# Recognition of a BON Domain by a Nanobody: A Case Study

Target, a BON domain-containing protein from the Rhizobium/Agrobacterium group: MLGFPAFTGHDEPGRQGHSDAATRASVESALHAAADIEAGEITVSISGSYVILEGFVRRRADVERAIEIAEGVVGRGYVRGRLLRR

Starting binder, a nanobody (VHH) of 122 residues: QVQLQESGGGLVQAGGSLRLSCAASGTISGISTAGWYRQAPGKEREFVATITSSGSTDYADSVKGRFTISRDNAKNTVYLQMNSLKPEDTAVYYCAVIDVDTEYTIGDNHYWGQGTQVTVSS

Here is the predicted structure of the unmutated complex.
Amino acid sequence: MLGFPAFTGHDEPGRQGHSDAATRASVESALHAAADIEAGEITVSISGSYVILEGFVRRRADVERAIEIAEGVVGRGYVRGRLLRR
Amino acid sequence: QVQLQESGGGLVQAGGSLRLSCAASGTISGISTAGWYRQAPGKEREFVATITSSGSTDYADSVKGRFTISRDNAKNTVYLQMNSLKPEDTAVYYCAVIDVDTEYTIGDNHYWGQGTQVTVSS
């Protein structure tokens, strides 16, 4: 349960700032576990209350899927995608 | 408005080197992810290299070990150092960048340069 309950229903940086490393790791794990995208080219970082996805994906649908997966971890609207596509 | 200006292309002999530059100007807040792409005549545009704001890089297999992407954030400029050039590297090279203020759910919000020609003769 570590890392996930702390973000559910919360968007204030102060309570979540102590778990930024756990959040990044959870998003990275979710992206790497997804069988329908190749996530090795995606870098995950935290900026304020947002998760930032940077890097490269092969297809347009992979941009949307990567954002969807990360939103599944941190909540809708808390992901910023800065991914270049083929 | 954001404008990207590529420079550094030209004619070079196989085995030679070139360094491409991509300078961003206008209303850009900063460069987040940037990349280089290339398009040879009669072919689709292909990925060459990308670099993130933290400096993480990725490369197409065909250029690994020969090309190096880098950035200078103070100049809003991205570079591609191309070594050990081959005739197969002949293409128009395009820079692409994402502004750090880009919203996520809006599809293709990156900017493209006009391209710079690289021609590698044998």

## The site

The nanobody meets a surface built mainly from the target's strands, with T43, E54 and the run R80 to R85, bordered by the loop residues G40, E41, G55, F56 and R86. Helix residues R60, V63 and I67 lie to one side. The surface is mixed: acidic at E41 and E54, basic at its arginines, greasy at F56, L83 and L84.

All three of the binder's CDRs take part. In the starting design, CDR1 reaches E54, G55, R82 and L84 through S32 and T33; CDR2 covers E41, E54 and F56; CDR3 lies along R82 to R85. Binder residues are numbered sequentially along the chain, not by an antibody scheme. Structures and binding outcomes alike are computed here; nothing was measured at the bench. "The template" means the best design so far, to which each variant is compared.

## CDR2 and CDR3 at the edges of the site

The first variant is D58T+A96H+Y104F. Judged against the template, it confers much diminished predicted binding to the target. In the template, D58 lies against the target's E41, two like charges close together; A96 packs against L84, and Y104 only grazes I67, R80 and G81. The model places none of the three new side chains reliably. Histidine is much bulkier than alanine and may fit poorly beside L84, but the changes came together and none can be singled out. The template stands.

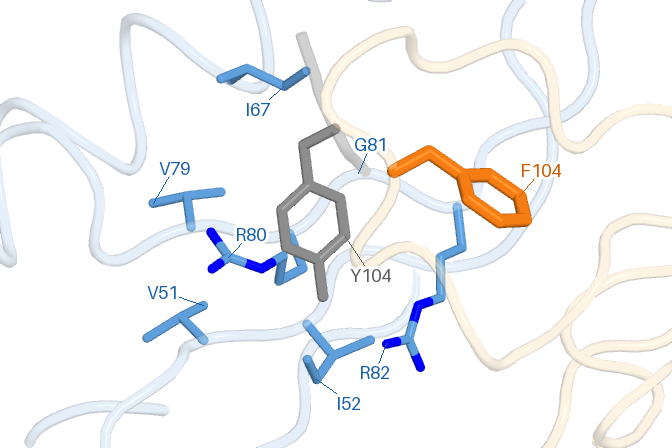
Y104F laid onto the earlier design's pose, with the old side chain gray, the new one orange and the target's residues, including I67, R80 and G81, blue. Throughout, dashed lines are the polar contacts of just the one model drawn; the description keeps to bonds found in a majority of the models.

The next variant carries S56R alone. The change is predicted to be neutral for binding. S56 has little contact with the target's T43, whereas R56 hydrogen-bonds to the backbone of G40 and forms a salt bridge with E41. Elsewhere, D108 no longer packs on R85. The lost packing may offset the new contacts, which suit an acidic neighbor. The template keeps S56.

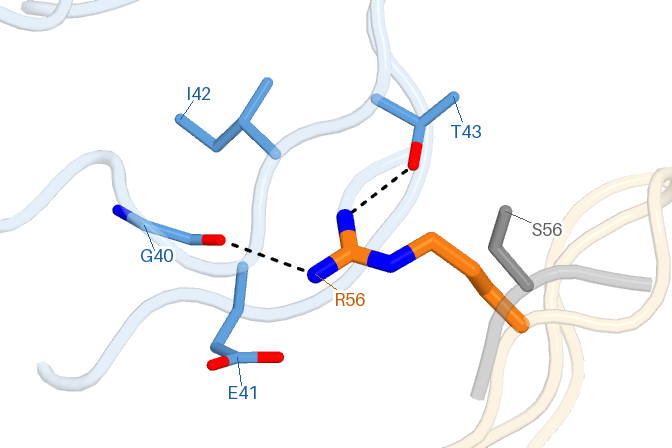
S56R beside the target's G40, E41 and T43.

Next comes Y104Q. Against the template, the variant ties on predicted affinity. Q104 merely skirts the target's G81, much as Y104 skirted its neighbors. Nearby, T105 gains a hydrogen bond to the backbone of V79, and I106 now packs on E64. With so little contact at 104 before or after, there is probably little to lose. Y104 remains in the template.

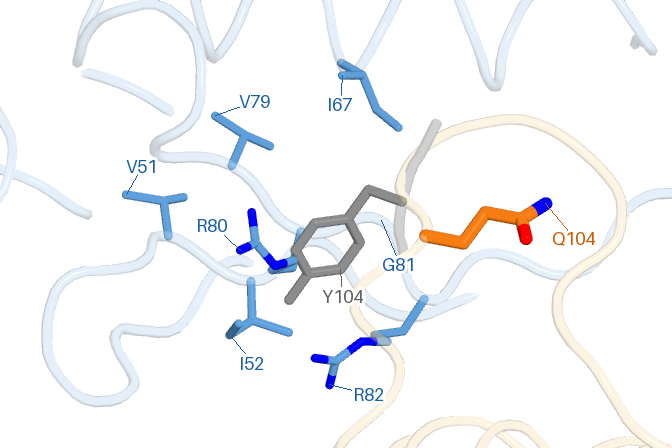
Y104Q near the target's I67, R80 and G81.

## CDR1 and the neighborhood of E54

Carrying G35R, the binder forms an interaction with the target that is predicted to be far weaker than the template's. G35, in CDR1, comes just within reach of the target's L84. The modelled position of R35 is too uncertain to assign it contacts. Glycine has no side chain, so a long, charged arginine probably asks for room that this spot lacks. The change is not carried forward.

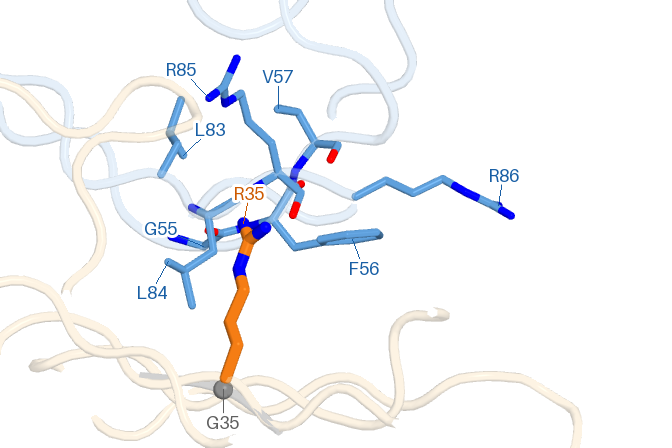
G35R laid onto the earlier design's pose, near the target's L84 and R85.

When S53A is introduced into the template, binding to the target is predicted to be weakened. S53, in CDR2, bonds to the target's E54 twice over, through its backbone and through its hydroxyl. Alanine keeps a backbone but has no hydroxyl, and the model gives no dependable contacts for it. Losing a polar partner for an acidic residue is the likely cost. S53 stays.

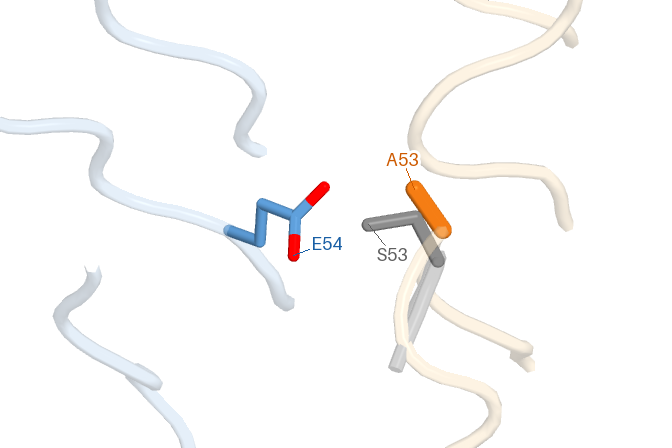
S53A facing the target's E54.

## The CDR2 patch over E41 and F56

The next variant is T50Y+S56R+D58S. Judged against the template, it confers greatly improved predicted binding to the target. T50 had packed only on F56; Y50 packs on E41, G55 and F56 and hydrogen-bonds to E41, both side chain and backbone. R56 hydrogen-bonds to T43 and to the backbone of G40. S58 hydrogen-bonds to E41, where D58 had set a like charge. Packing by A96 on L84 and D108 on R85 is lost.

An aromatic ring against F56 and the removal of a like charge both plausibly help. S56R alone was neutral, but the three changes are not separated here. All three enter the template.

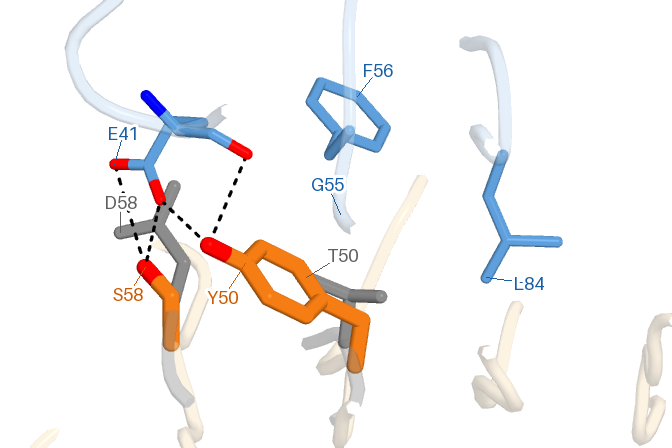
T50Y and D58S with the target's E41, G55 and F56.

## The outer reaches of CDR3

I106V, made in the new template, is predicted to be neutral for binding. I106 sits at the margin of the interface near the target's R60, and V106 does the same. The two side chains are both aliphatic and differ by one methylene group, so a small effect is unsurprising where contact is this thin. I106 is retained.

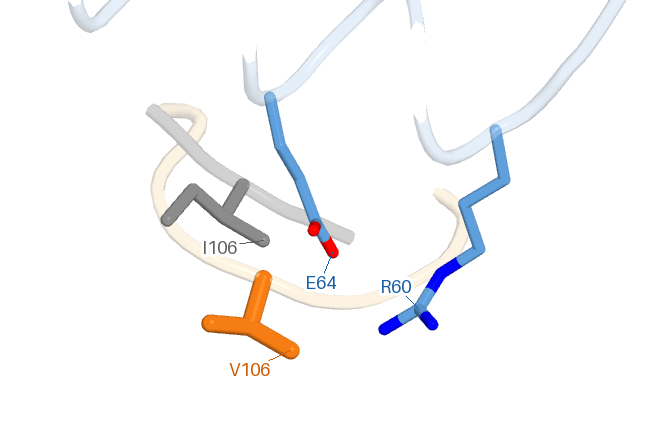
I106V near the target's R60 and E64.

Against the template, the D99N variant ties on predicted affinity. D99 has only slight contact with the target's R82, and N99 has no more. Asparagine is similar in size but uncharged, which suggests that the negative charge here contributes little to holding R82. The template keeps D99.

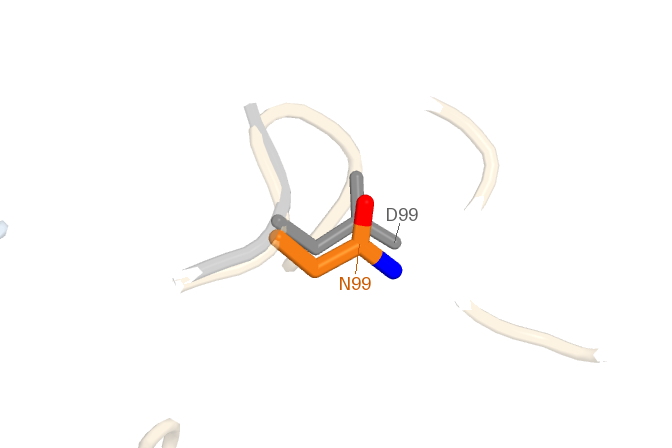
D99N, with no target residue close enough to be drawn.

## Positions 52 and 33, around E54 and G55

Carrying T52S, the binder forms an interaction with the target that is predicted to be far weaker than the template's. T52, in CDR2, packs on the target's E54. For S52 the model offers no trustworthy contacts. Serine retains the hydroxyl but lacks threonine's methyl group, so the missing bulk is the likelier fault, though so large a drop from so small a change is not fully explained. T52 stays.

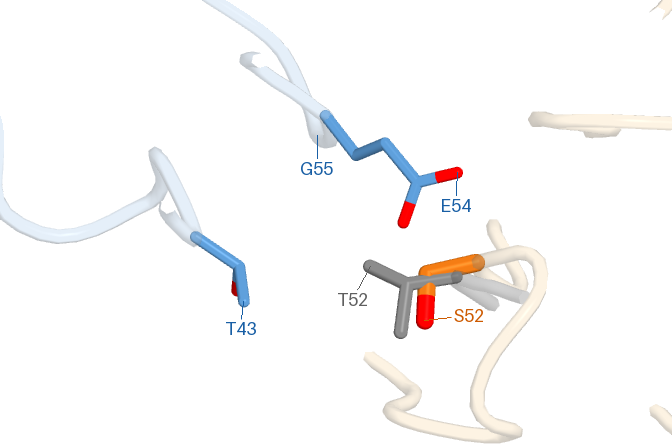
T52S near the target's T43, E54 and G55.

When T33V is introduced into the template, binding to the target is predicted to be weakened. The side chain of T33, in CDR1, hydrogen-bonds to the backbone of the target's G55 and R82 and packs on G55 and L84. V33 keeps only the packing on L84. Valine is close to threonine in shape but has no hydroxyl, so the lost hydrogen bonds probably account for the result. T33 remains.

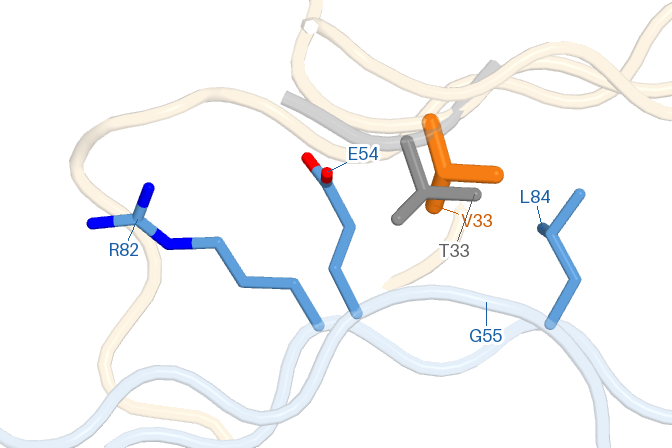
T33V near the target's G55, R82 and L84.

The next variant replaces the same T52 with isoleucine. Judged against the template, T52I confers improved predicted binding to the target. T52 packs on E54 alone; I52 packs on both T43 and E54. Isoleucine is larger and more hydrophobic, and like threonine it branches at the carbon next to the backbone. The added bulk probably covers more of the strand surface. I52 joins the template.

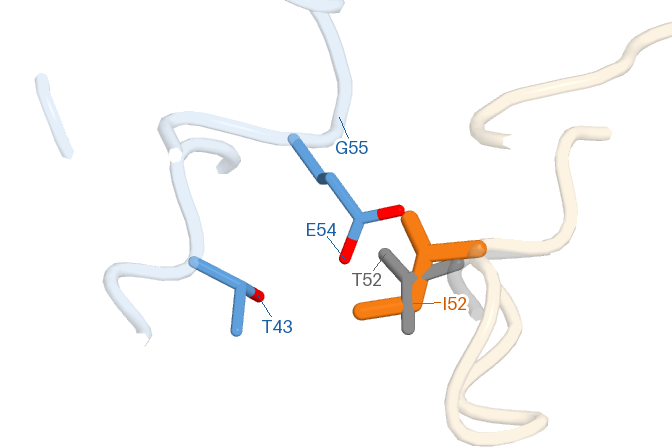
T52I against the target's T43 and E54.

## CDR1 and CDR2 across the strand face

S32A+Y50K+I52M, taken together, is predicted to be strongly unfavorable for binding. In the template, S32 hydrogen-bonds to the target's E54 and packs on R82, Y50 holds E41, G55 and F56, and I52 covers T43 and E54. None of the replacements receives a reliable position. Lysine's positive charge might suit E41, but it brings no aromatic ring to F56. The shares of the three changes cannot be separated, and the template is unchanged.

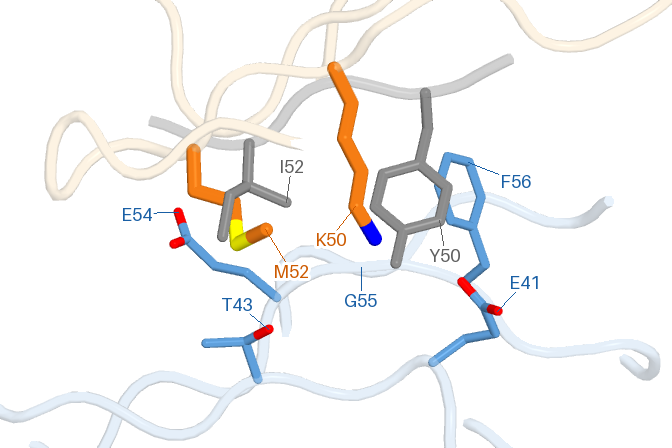
Y50K and I52M near the target's E41, T43, E54 and F56.

Against the template, the Y50T variant loses on predicted affinity. T50 packs on the target's F56 but gives up the hydrogen bond to E41 and the packing on E41 and G55. A96 regains its contact with L84, while D108 loses its salt bridge with R85. Threonine is too small to span what tyrosine covers, which probably explains much of the loss. Y50 stays.

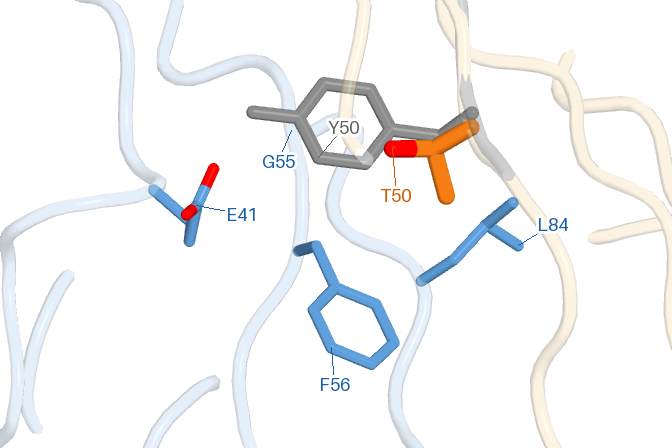
Y50T near the target's E41, G55 and F56.

## CDR3 beside the helix, and its neighbors

Carrying Y104V, the binder forms an interaction with the target that is predicted to match the template's. In this template Y104 packs on V63 and I67, whereas V104 only brushes G81 and R82. The contacts alone would suggest a loss, and they do not explain why none is predicted. The template keeps Y104.

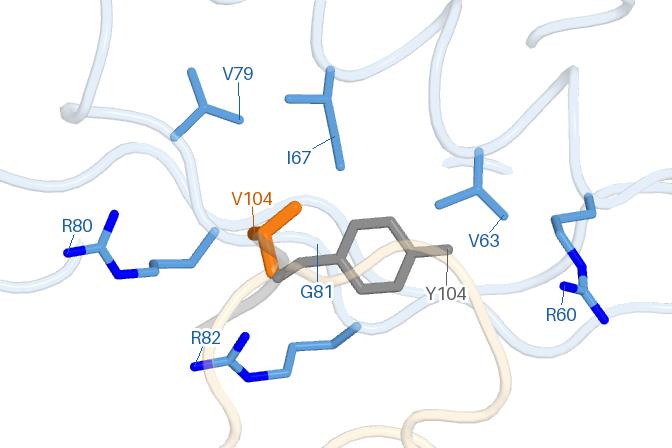
Y104V near the target's V63, I67, G81 and R82.

When S32T+G35S+Y104P is introduced into the template, binding to the target is predicted to be greatly weakened. T32 still packs on the target's R82 but loses the hydrogen bond to E54. S35 stays at the fringe of L84, P104 packs on R80 instead of V63 and I67, and T33 loses its hydrogen bond to the backbone of G55. Fewer polar contacts around E54 and G55 may matter, but no single change can be blamed. None is kept.

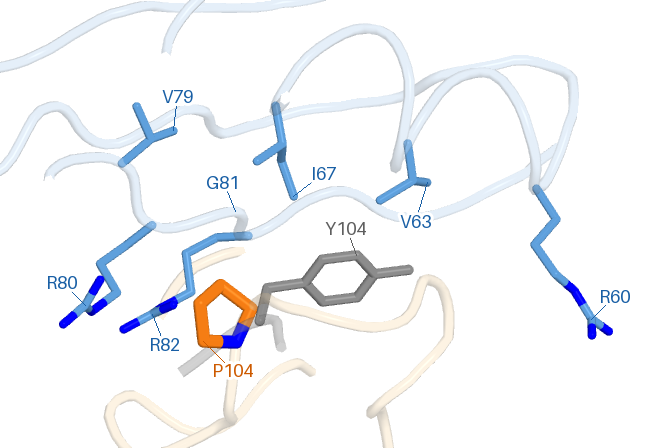
Y104P near the target's V63, I67 and R80.

## CDR2 and CDR1 against E54 and R82

Judged against the template, I52L confers much diminished predicted binding to the target. L52 still packs on T43 and E54, yet T33 loses its hydrogen bond to the backbone of G55, and Y50 no longer packs on E41. Leucine has the same atoms as isoleucine but branches one carbon further out, so shape rather than greasiness is the likely difference. I52 remains.

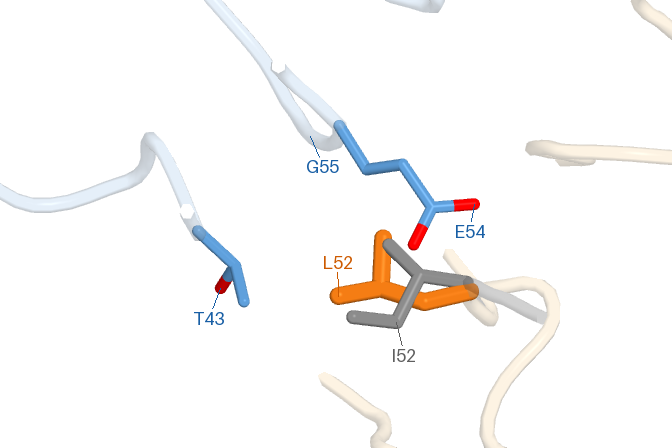
I52L against the target's T43, E54 and G55.

S32G+G35S+V100I is predicted to be strongly unfavorable for binding. S32 had hydrogen-bonded to the target's E54 and packed on R82, while V100 had met R82 through its backbone. No contact of the new residues is modelled with confidence. Glycine cannot replace the hydroxyl of S32, which may be part of the loss, but the three changes remain entangled. The template stands.

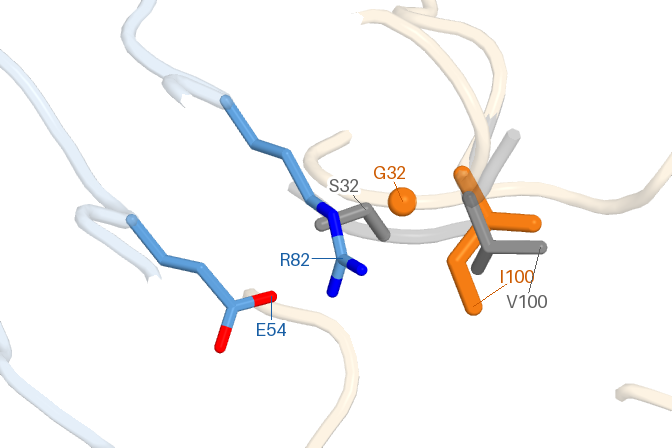
S32G and V100I near the target's E54 and R82.

Against the template, the Y50T+I52T+T102S variant loses heavily on predicted affinity. T50 packs on F56 and L84 but no longer bonds to E41; T52 keeps E54 but gives up T43. S102 preserves the backbone hydrogen bond to R82, and D99 gains one of its own. Two smaller side chains in CDR2 probably leave the surface less well covered. Y50T alone was also unfavorable, but the rest of the loss cannot be apportioned. The template is unchanged.

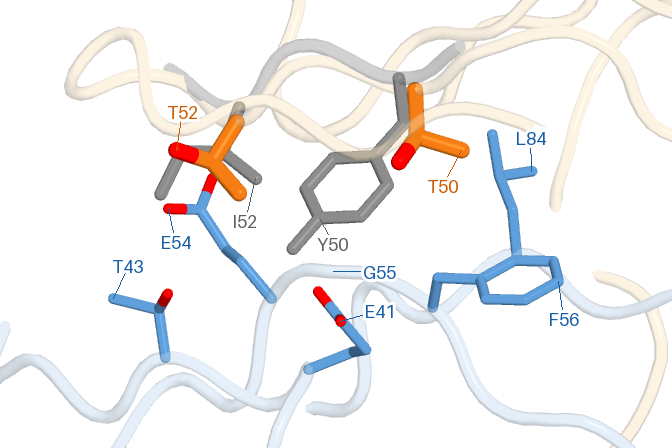
Y50T and I52T near the target's E41, T43, E54 and F56.

I106V appears again, now in the template that contains I52. Carrying it, the binder forms an interaction with the target that is predicted to match the template's. V106 lies at the edge of R60 and E64, hardly more engaged than I106 beside R60. The small loss of bulk again seems to matter little at this margin. I106 stays.

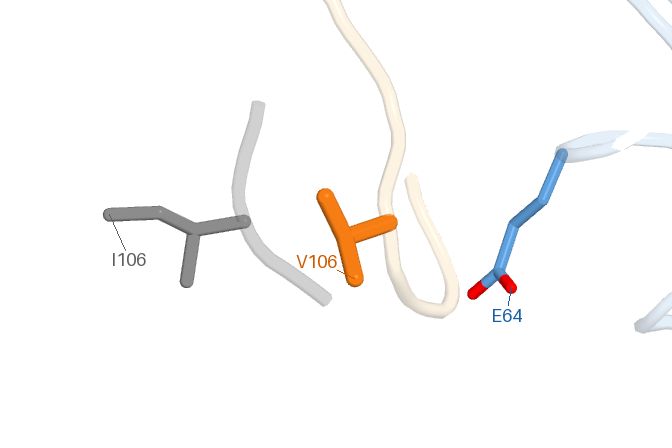
I106V near the target's E64, with the old binder laid onto the new pose.

## The assembled interface

The best design overall differs from the starting binder by T50Y, T52I, S56R and D58S, and is predicted to bind far better: QVQLQESGGGLVQAGGSLRLSCAASGTISGISTAGWYRQAPGKEREFVAYIISSGRTSYADSVKGRFTISRDNAKNTVYLQMNSLKPEDTAVYYCAVIDVDTEYTIGDNHYWGQGTQVTVSS

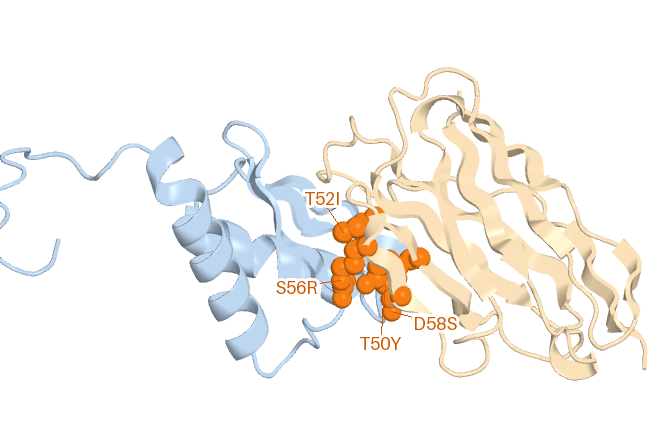
The whole final complex, with the target pale blue, the binder pale orange and the side chains that differ from the start shown as orange spheres.

## What this target wants from a binder

The predictions favor a CDR2 that covers the surface closely. Position 50 wants a tyrosine, broad enough to pack on F56 and polar enough to bond to E41; threonine is too small. Position 52 wants a side chain branched next to the backbone, with isoleucine ahead of threonine. Serine and leucine are both strongly disfavored there, and methionine appears only in a losing combination. Position 53 wants serine's hydroxyl for E54.

In CDR1, position 33 wants threonine, whose hydroxyl serves the backbone of G55 and R82. Serine at 32 looks useful for E54, but its replacements were always accompanied by other changes. Glycine at 35 should not give way to arginine; serine there was never isolated.

Near E41, a small polar residue at 58 seems preferable to an aspartate, though that rests on a combined gain, and threonine there appeared in a losing set. Arginine at 56 is acceptable but unhelpful alone. Positions 99, 104 and 106 tolerate the single changes seen here, so they offer little leverage. The contacts of I98, D108 and H110 with the strand arginines and leucines persist in the final model, but no variant changes those residues, so their importance remains an open question.